Designing a nanobody against an actinomycete sigma-24 subunit

The starting design was a 122-residue nanobody that found no well-defined position on its target, an ECF-subfamily sigma-24 subunit of RNA polymerase from Actinomycetes. All structures and binding outcomes here were computed, not measured.

Target sequence: MKVPAFPPDGSGFDAFVRQSAAGLLRLGNILTLDRAAAEDLAQETLIRVGLAWPRLRADGNPVGYAQRTMTNLFLNQRRRRRPVPIGTIPEIAREDTALAAVDSTATVRRILASLPPKQRAVIALRYVADLSDDEIGRLLDCAPATVRSQLSRGLSRLRATLTTEG

Starting nanobody: QVQLVESGGGSVQPGESLRLSCQASGRKISGYRMAWYRQAPGKQRELVARISWSGITYYGDSAWGRFTISRDNTRNTVYLQMTSLNVEDTAVYYCNGKQRRSPLSDDGEDYWGRGTQVTVSS

Predicted structure:
């Protein structure tokens, strides 16, 4: 007989949110380059995890699901906006000092903003979330070779921009 | 240059909890990806949990929901809180560190501790 997979606090979802909200906010910050947008993205992500929670707690990887959900929401935002139920999500924790350093330079933000959204997402997942090519491929439903191609193109554009301005 | 020393292992009964600690020295871990791996007799080493320099966590299938990785950069320490332990969790647990990935340079070196034994038996 298996013991419950999540700490016993009555819901399991609340514990997940406490453990994951800060990391999701950090990922959102790098994806959107805007604190308010990152908070909205993290909130929408956590709502969707909560709706899927009965399935995720039984047989899933809620962290991976949340990362995939956030990244897909970011990549698809250009089409439309959705209402977000506000009263069901705990407040998102503050980011740590390391992410504040990334957010604080206009040059870094401008360079990242110059990348196509898919390339910025791959770079963020690789270098902020520390995911492998295979892990990113599973999140984005693409082959690891596609991840490597997007990463290579994004890094090439990043280096070209830094060289032109330095 | 980074030395990692694990502690907190031991023998426990099924259902009990343990907290493993990994003390780093030589460098601050604030710029490092940290992880816990384990190896049971006759099995390959497997990832238990990973925490990026930015605090984003990832858990292996065997650890999900029962284990929590955390870091305290001011104490230069990484923790693994293990709950609801069962016999399949018996293994040597290793702390691992690697410099964060950088878009402008190659990956840094891996650093490993010597391991701490966790034994779960009735």
């Amino acid at each position: 007989m298996k013991v419950p997979a999540f700490p016993p606090d009555g819901s399991g979802f609340d514990a997940f949110v406490r453990q994951s909200a800060a990391g999701l906010l950090r990922l959102g910050n790098i994806l959107t380059l805007d604190r308010a947008a990152a908070e909205d993205l993290a909130q929408e992500t956590l709502i969707r995890v909560g709706l899927a929670w009965p399935r995720l707690r039984a047989d899933g990887n809620p962290v991976g699901y949340a990362q995939r959900t956030m990244t897909n929401l970011f990549l698809n935002q250009r089409r439309r906006r959705r209402p977000v139920p506000i009263g069901t999500i705990p407040e998102i924790a503050r980011e740590d000092t390391a992410l504040a350093a990334v957010d604080s330079t206009a040059t870094v933000r401008r360079i990242l903003a110059s990348l196509p959204p898919k390339q910025r997402a791959v770079i963020a997942l690789r270098y902020v979330a520390d995911l492998s090519d295979d892990e990113i491929g599973r999140l984005l439903d693409c082959a690891p070779a596609t991840v490597r191609s997007q990463l290579s193109r994004g890094l090439s554009r990043l280096r070209a921009t830094l060289t032109t301005e330095g | 240059q980074v030395q990692l020393v694990e502690s907190g292992g031991g023998s426990v009964q099924p259902g009990e909890s343990l907290r493993l600690s990994c003390q780093a020295s030589g460098r601050k871990i604030s710029g490092y990806r940290m992880a816990w791996y384990r190896q049971a007799p006759g099995k390959q080493r497997e990832l238990v949990a990973r925490i990026s320099w930015s605090g984003i966590t990832y858990y292996g299938d065997s650890a999900w929901g029962r284990f929590t990785i955390s870091r305290d950069n001011t104490r230069n320490t990484v923790y693994l809180q293990m709950t609801s332990l069962n016999v399949e969790d018996t293994a040597v647990y290793y702390c691992n560190g690697k410099q964060r990935r950088s878009p402008l340079s190659d990956d840094g070196e891996d650093y490993w501790g010597r391991g701490t034994q966790v034994t779960v038996s009735s």

Residues are numbered sequentially along each chain, not by an antibody scheme. Mutations always refer to the nanobody, and each candidate was made from and compared with the baseline, the best design up to that point.

1. S52→R + I56→F in CDR2, with R101→E + D110→S in CDR3, gave a poorer predicted binder. Neither this candidate nor the start settled on the target, so no contacts could explain the difference.

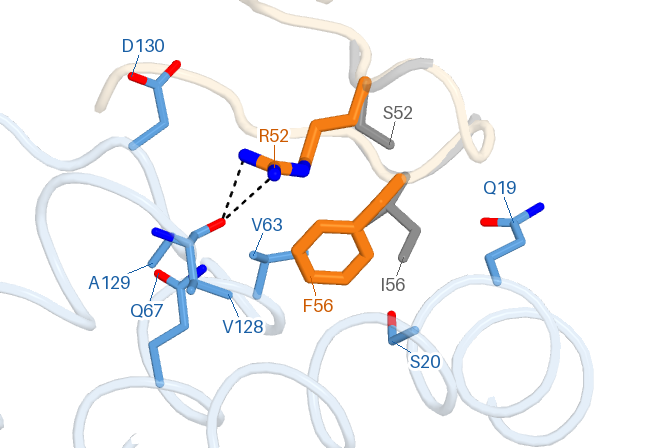
S52→R and I56→F near target Q67, V128 and D130, with the old binder laid onto the new pose; old side chains are gray, new ones orange and target residues blue. Throughout, dashed lines are the polar contacts of just the one model drawn; the text follows the consensus of the predictions, so the two can differ.

2. With S54→I + G55→V + R101→D + S102→L, the modelled interface deteriorated. The candidate added hydrophobic side chains to CDR2 and CDR3 and reversed a charge, but its placement stayed too uncertain to interpret.

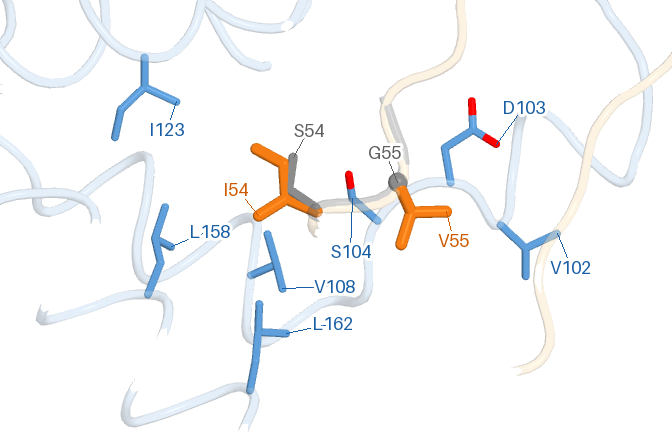
S54→I and G55→V near target V108, I123 and L158, with the old binder laid onto the new pose.

3. R50→F + S52→D + G55→N + L104→T also produced a poorer predicted binder. CDR2 became more negative and CDR3 lost a leucine, again without a reliable pose. The start remained the baseline.

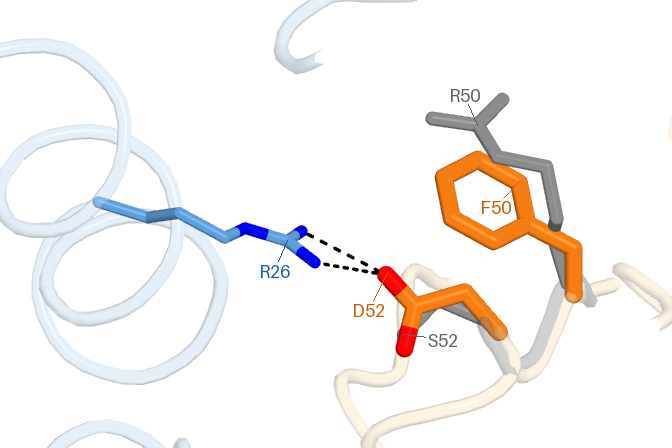
R50→F and S52→D near target R26, with the old binder laid onto the new pose.

4. K28→S + G55→P + T57→L + L104→F improved the modelled interface, and the nanobody now had a defined position. In CDR2, L57 rested against target Q19, while P55 only grazed target Q19, G23 and R26. In CDR3, F104 met target L162, a natural hydrophobic pairing. S28 in CDR1 made no lasting contact. Proline may have stiffened CDR2, but no single mutation could be credited, and all four entered the baseline.

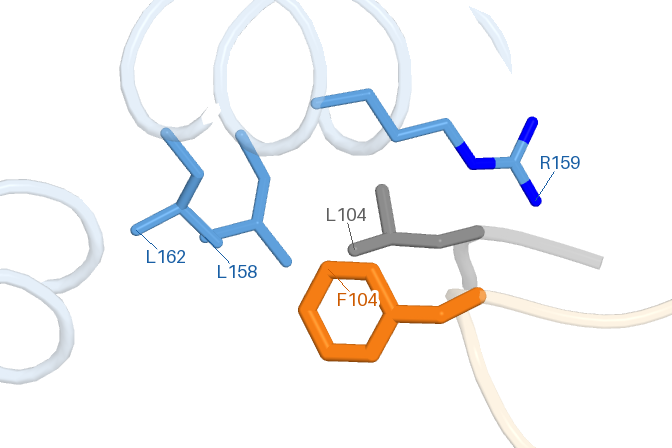
L104→F beside target L158, R159 and L162.

5. R101→E + P103→Y, both in CDR3, made a much poorer predicted binder with no dependable pose. R101 had lain against target R126 and Y127 and formed a salt bridge with target D130, despite the nearby positive charge of R126. P103 had packed against target Y127, its backbone hydrogen-bonded to target R159. Glutamate might have repelled D130, and tyrosine might have reshaped the loop; the two effects were not separated.

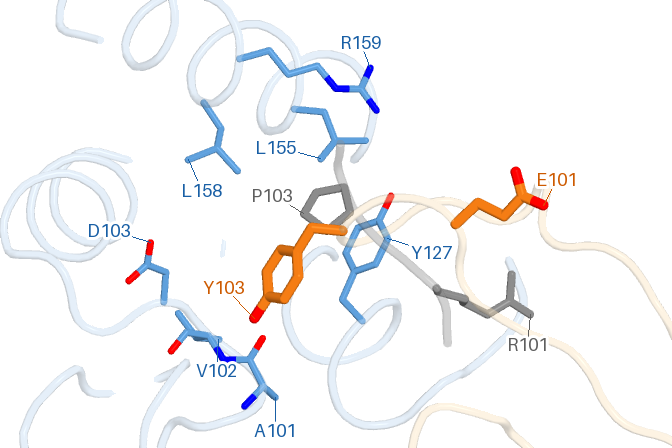
R101→E and P103→Y near target Y127, L155 and R159, with the candidate laid onto the earlier design's pose.

6. After S52→N + S54→A in CDR2, the modelled interface improved. S52 had scarcely reached target D130, whereas the longer N52 packed against it and hydrogen-bonded to it and to the target V128 backbone. A54 gave up serine's hydrogen bond to that backbone but kept its own backbone bond to target R26. Asparagine seemed to take over the polar role, although only the pair was tested. Both mutations were carried forward.

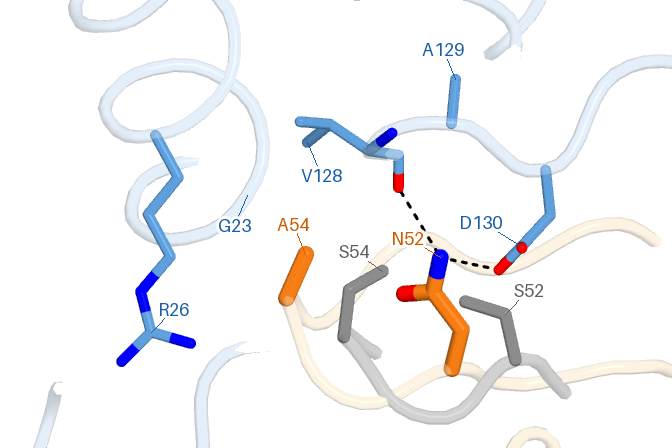
S52→N and S54→A beside target R26, V128 and D130.

7. I56→F alone yielded a much better predicted binder. Isoleucine at this CDR2 position had touched target G23, V128 and A129. Phenylalanine kept those contacts and extended to target L24, L27, V63 and Q67, apparently filling a largely hydrophobic pocket between helices. Nearby, N52 gained a hydrogen bond to the target A129 backbone, and W53 to the target Y127 backbone. The same mutation had been part of candidate 1, so a group's outcome need not describe each member. F56 joined the baseline.

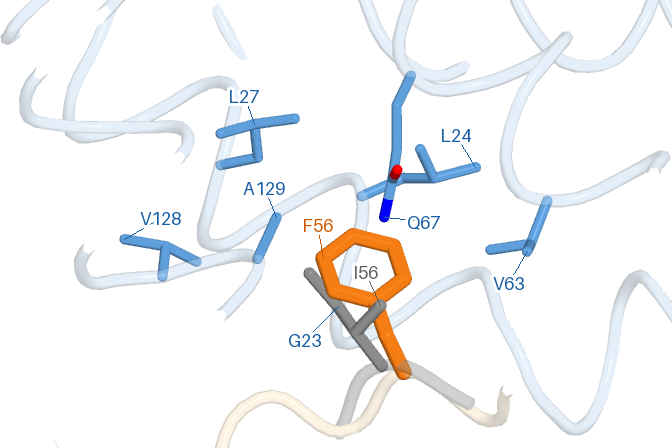
I56→F among target G23, L24, L27, V63, Q67, V128 and A129.

8. The modelled interface deteriorated sharply with W53→F + A54→I in CDR2. W53 had packed on target D130 and hydrogen-bonded to the target Y127 backbone; phenylalanine, which lacks the indole NH, touched target T97 instead. I54 kept the backbone bond to target R26 and added packing against it and target G23 and V128, but N52 lost its bond to target A129. The extra bulk evidently did not compensate, and may itself have displaced the loop.

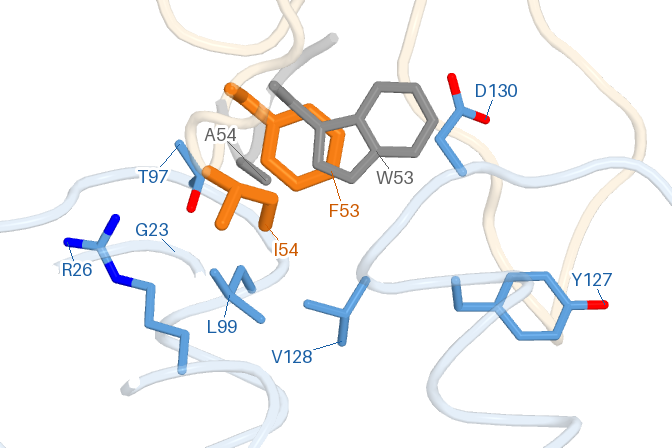
W53→F and A54→I near target R26, T97, Y127 and V128.

9. N52→T left predicted binding essentially unchanged. Threonine still lay against target D130 but lacked asparagine's hydrogen bonds to the target V128 and A129 backbone. Those bonds therefore seemed dispensable in this setting. The baseline kept N52.

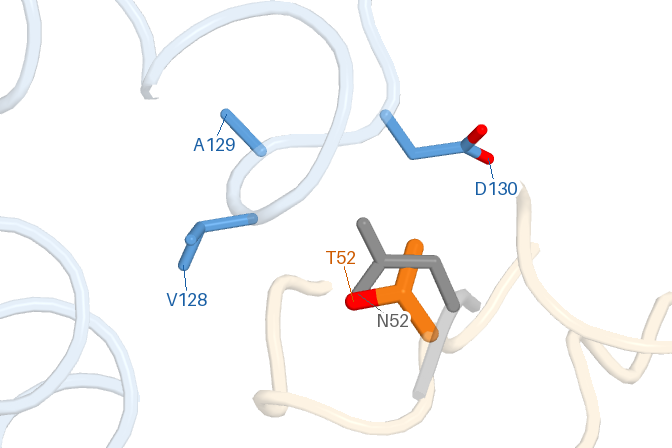
N52→T beside target V128, A129 and D130.

10. N52→D + F56→L + S102→D + P103→E gave a far poorer predicted binder that no longer docked convincingly. It replaced the ring in the pocket and put acids where N52 had met target D130, S102 had brushed target Y127 and P103 had packed against that tyrosine. Repulsion from D130 and lost packing were both plausible causes.

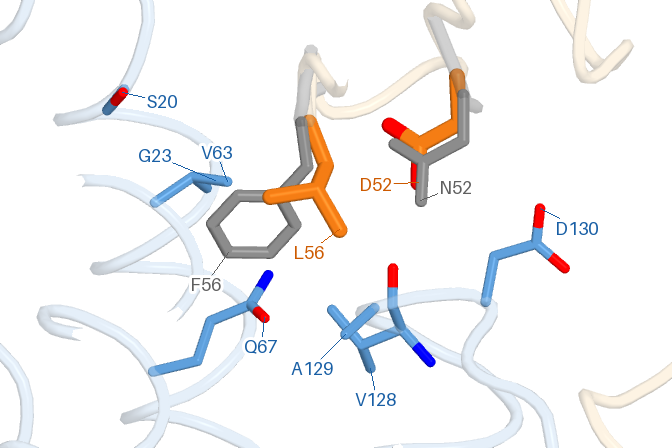
N52→D and F56→L near target V63, V128 and D130, with the candidate laid onto the earlier design's pose.

11. With R33→Y in CDR1 and R101→K + F104→W + D106→H in CDR3, the modelled interface deteriorated. Both arginines' salt bridges to target D130 disappeared: Y33 merely packed against it, and K101, though still positive, held no stable contact. W104 left target L162 for target I123, Y127 and L155, with a backbone bond to target R126. Unlike D106, H106 engaged the target, at R126, S132 and the D130 backbone. W53 gained packing on target V128, but N52 lost its bond to target A129, and P103 its bond to target R159. The new contacts apparently did not repay the losses.

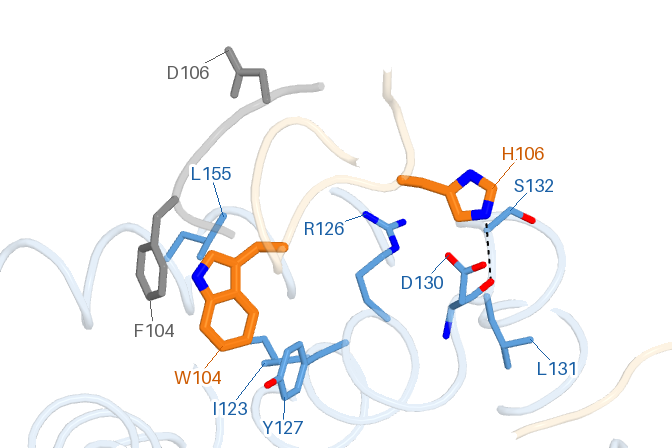
F104→W and D106→H near target I123, R126, Y127 and S132, with the old binder laid onto the new pose.

12. Y58→R in CDR2 was a poorer predicted binder. Tyrosine had packed against target V63 and L131 while hydrogen-bonding to target Q67 and the A129 backbone. Arginine exchanged all this for a salt bridge with target E135. The site seemed to prefer a ring with a polar tip to a flexible, charged chain.

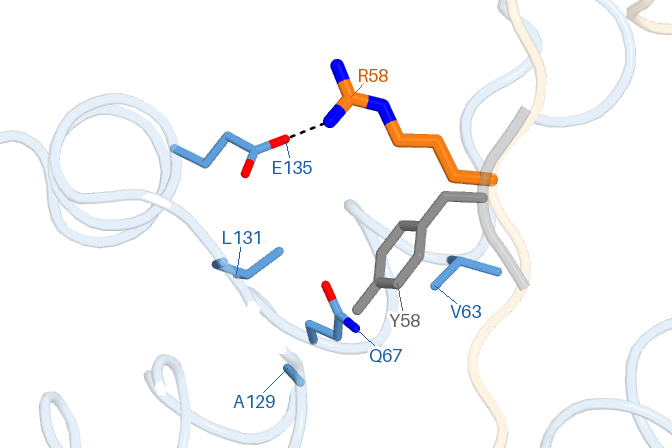
Y58→R near target V63, Q67, L131 and E135.

13. Under R50→M + F56→R + Y58→I + F104→L, the modelled interface deteriorated greatly and the pose became uncertain. R50 in CDR2 had held target D130 by a salt bridge and a hydrogen bond to its backbone, which methionine's side chain could not reproduce. Three contacting aromatic rings were also removed, and arginine was probably ill suited to the F56 pocket. No one change could be singled out.

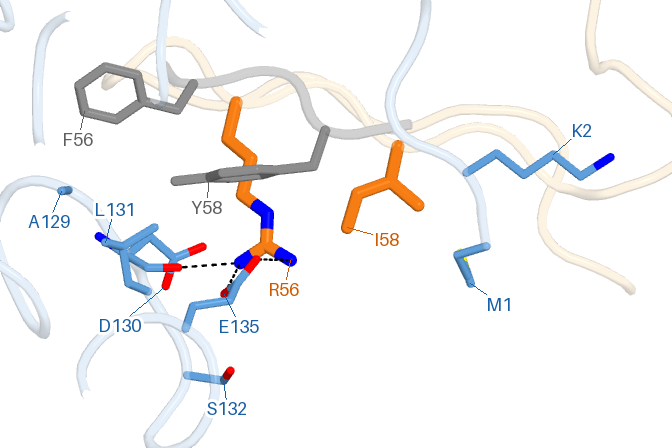
F56→R and Y58→I with target A129, D130, L131 and E135.

14. A54→D + L57→H + Y58→V + R101→L was likewise a much poorer predicted binder without a clear pose. Valine could not supply the hydrogen bonds of Y58, nor leucine the salt bridge of R101. Polar side chains also replaced A54, beside target R26, and L57, on target Q19. Any of these might have contributed.

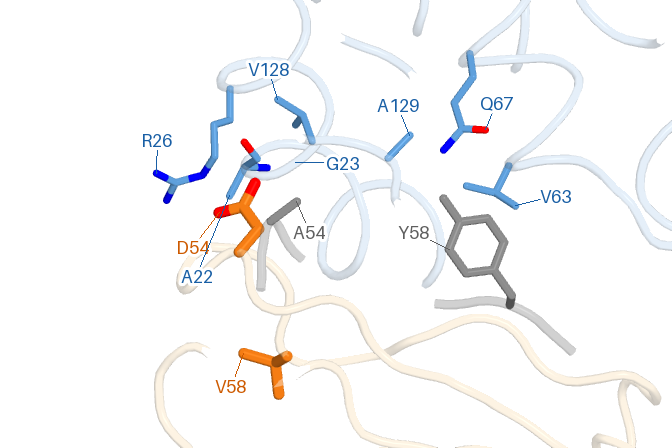
A54→D and Y58→V near target R26, V63 and Q67, with the candidate laid onto the earlier design's pose.

15. F56→L by itself made the modelled interface deteriorate severely. Leucine still touched target G23, L24 and A129 but no longer reached target L27, V63, Q67 or V128. W53 lost its bond to target Y127, and Y58 lost its bond to target A129 and its packing on target L131. New contacts, of W53 with target V128 and of framework G65 with the target A5 backbone, did not compensate. Hydrophobicity alone thus seemed insufficient: the ring probably both filled the pocket and positioned its neighbours.

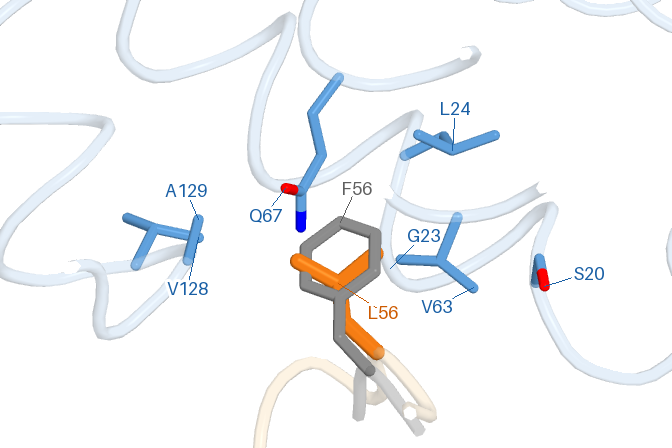
F56→L among target G23, L24, V63, Q67 and A129.

The best design was candidate 7, a far better predicted binder than the start, with a confidently modelled interface. It carried K28→S + S52→N + S54→A + G55→P + I56→F + T57→L + L104→F.

Final nanobody: QVQLVESGGGSVQPGESLRLSCQASGRSISGYRMAWYRQAPGKQRELVARINWAPFLYYGDSAWGRFTISRDNTRNTVYLQMTSLNVEDTAVYYCNGKQRRSPFSDDGEDYWGRGTQVTVSS

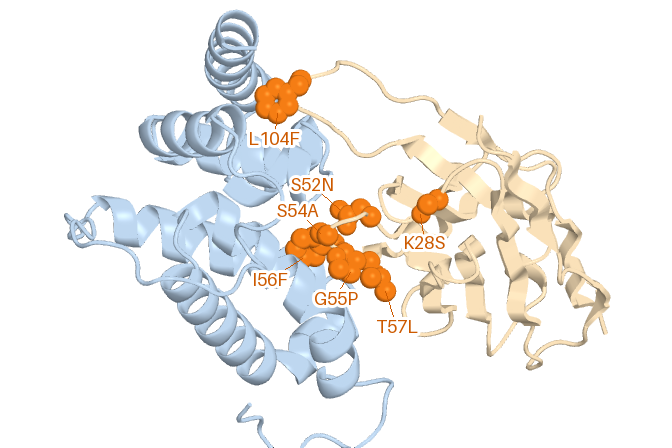
The whole final complex, with the target pale blue, the binder pale orange and side chains that differ from the start as orange spheres.

The predictions favored an interface centred on CDR2. Single mutations gave the firmest evidence: phenylalanine at 56 for the pocket lined by target L24, L27, V63 and V128, and tyrosine at 58 for combined packing and hydrogen bonding. Position 52 accepted either asparagine or threonine.

Less directly, the models favored arginines at 33, 50 and 101 around target D130, tryptophan at 53 and a small residue at 54. L57, P103 and F104 supplied packing on target Q19, Y127 and L162 respectively, while framework W64 met target R57, G60 and P62. The predictions argued against aliphatic side chains at 56, arginine at 58 and, from grouped mutations only, acids near target D130 or trading its salt bridges for extra packing.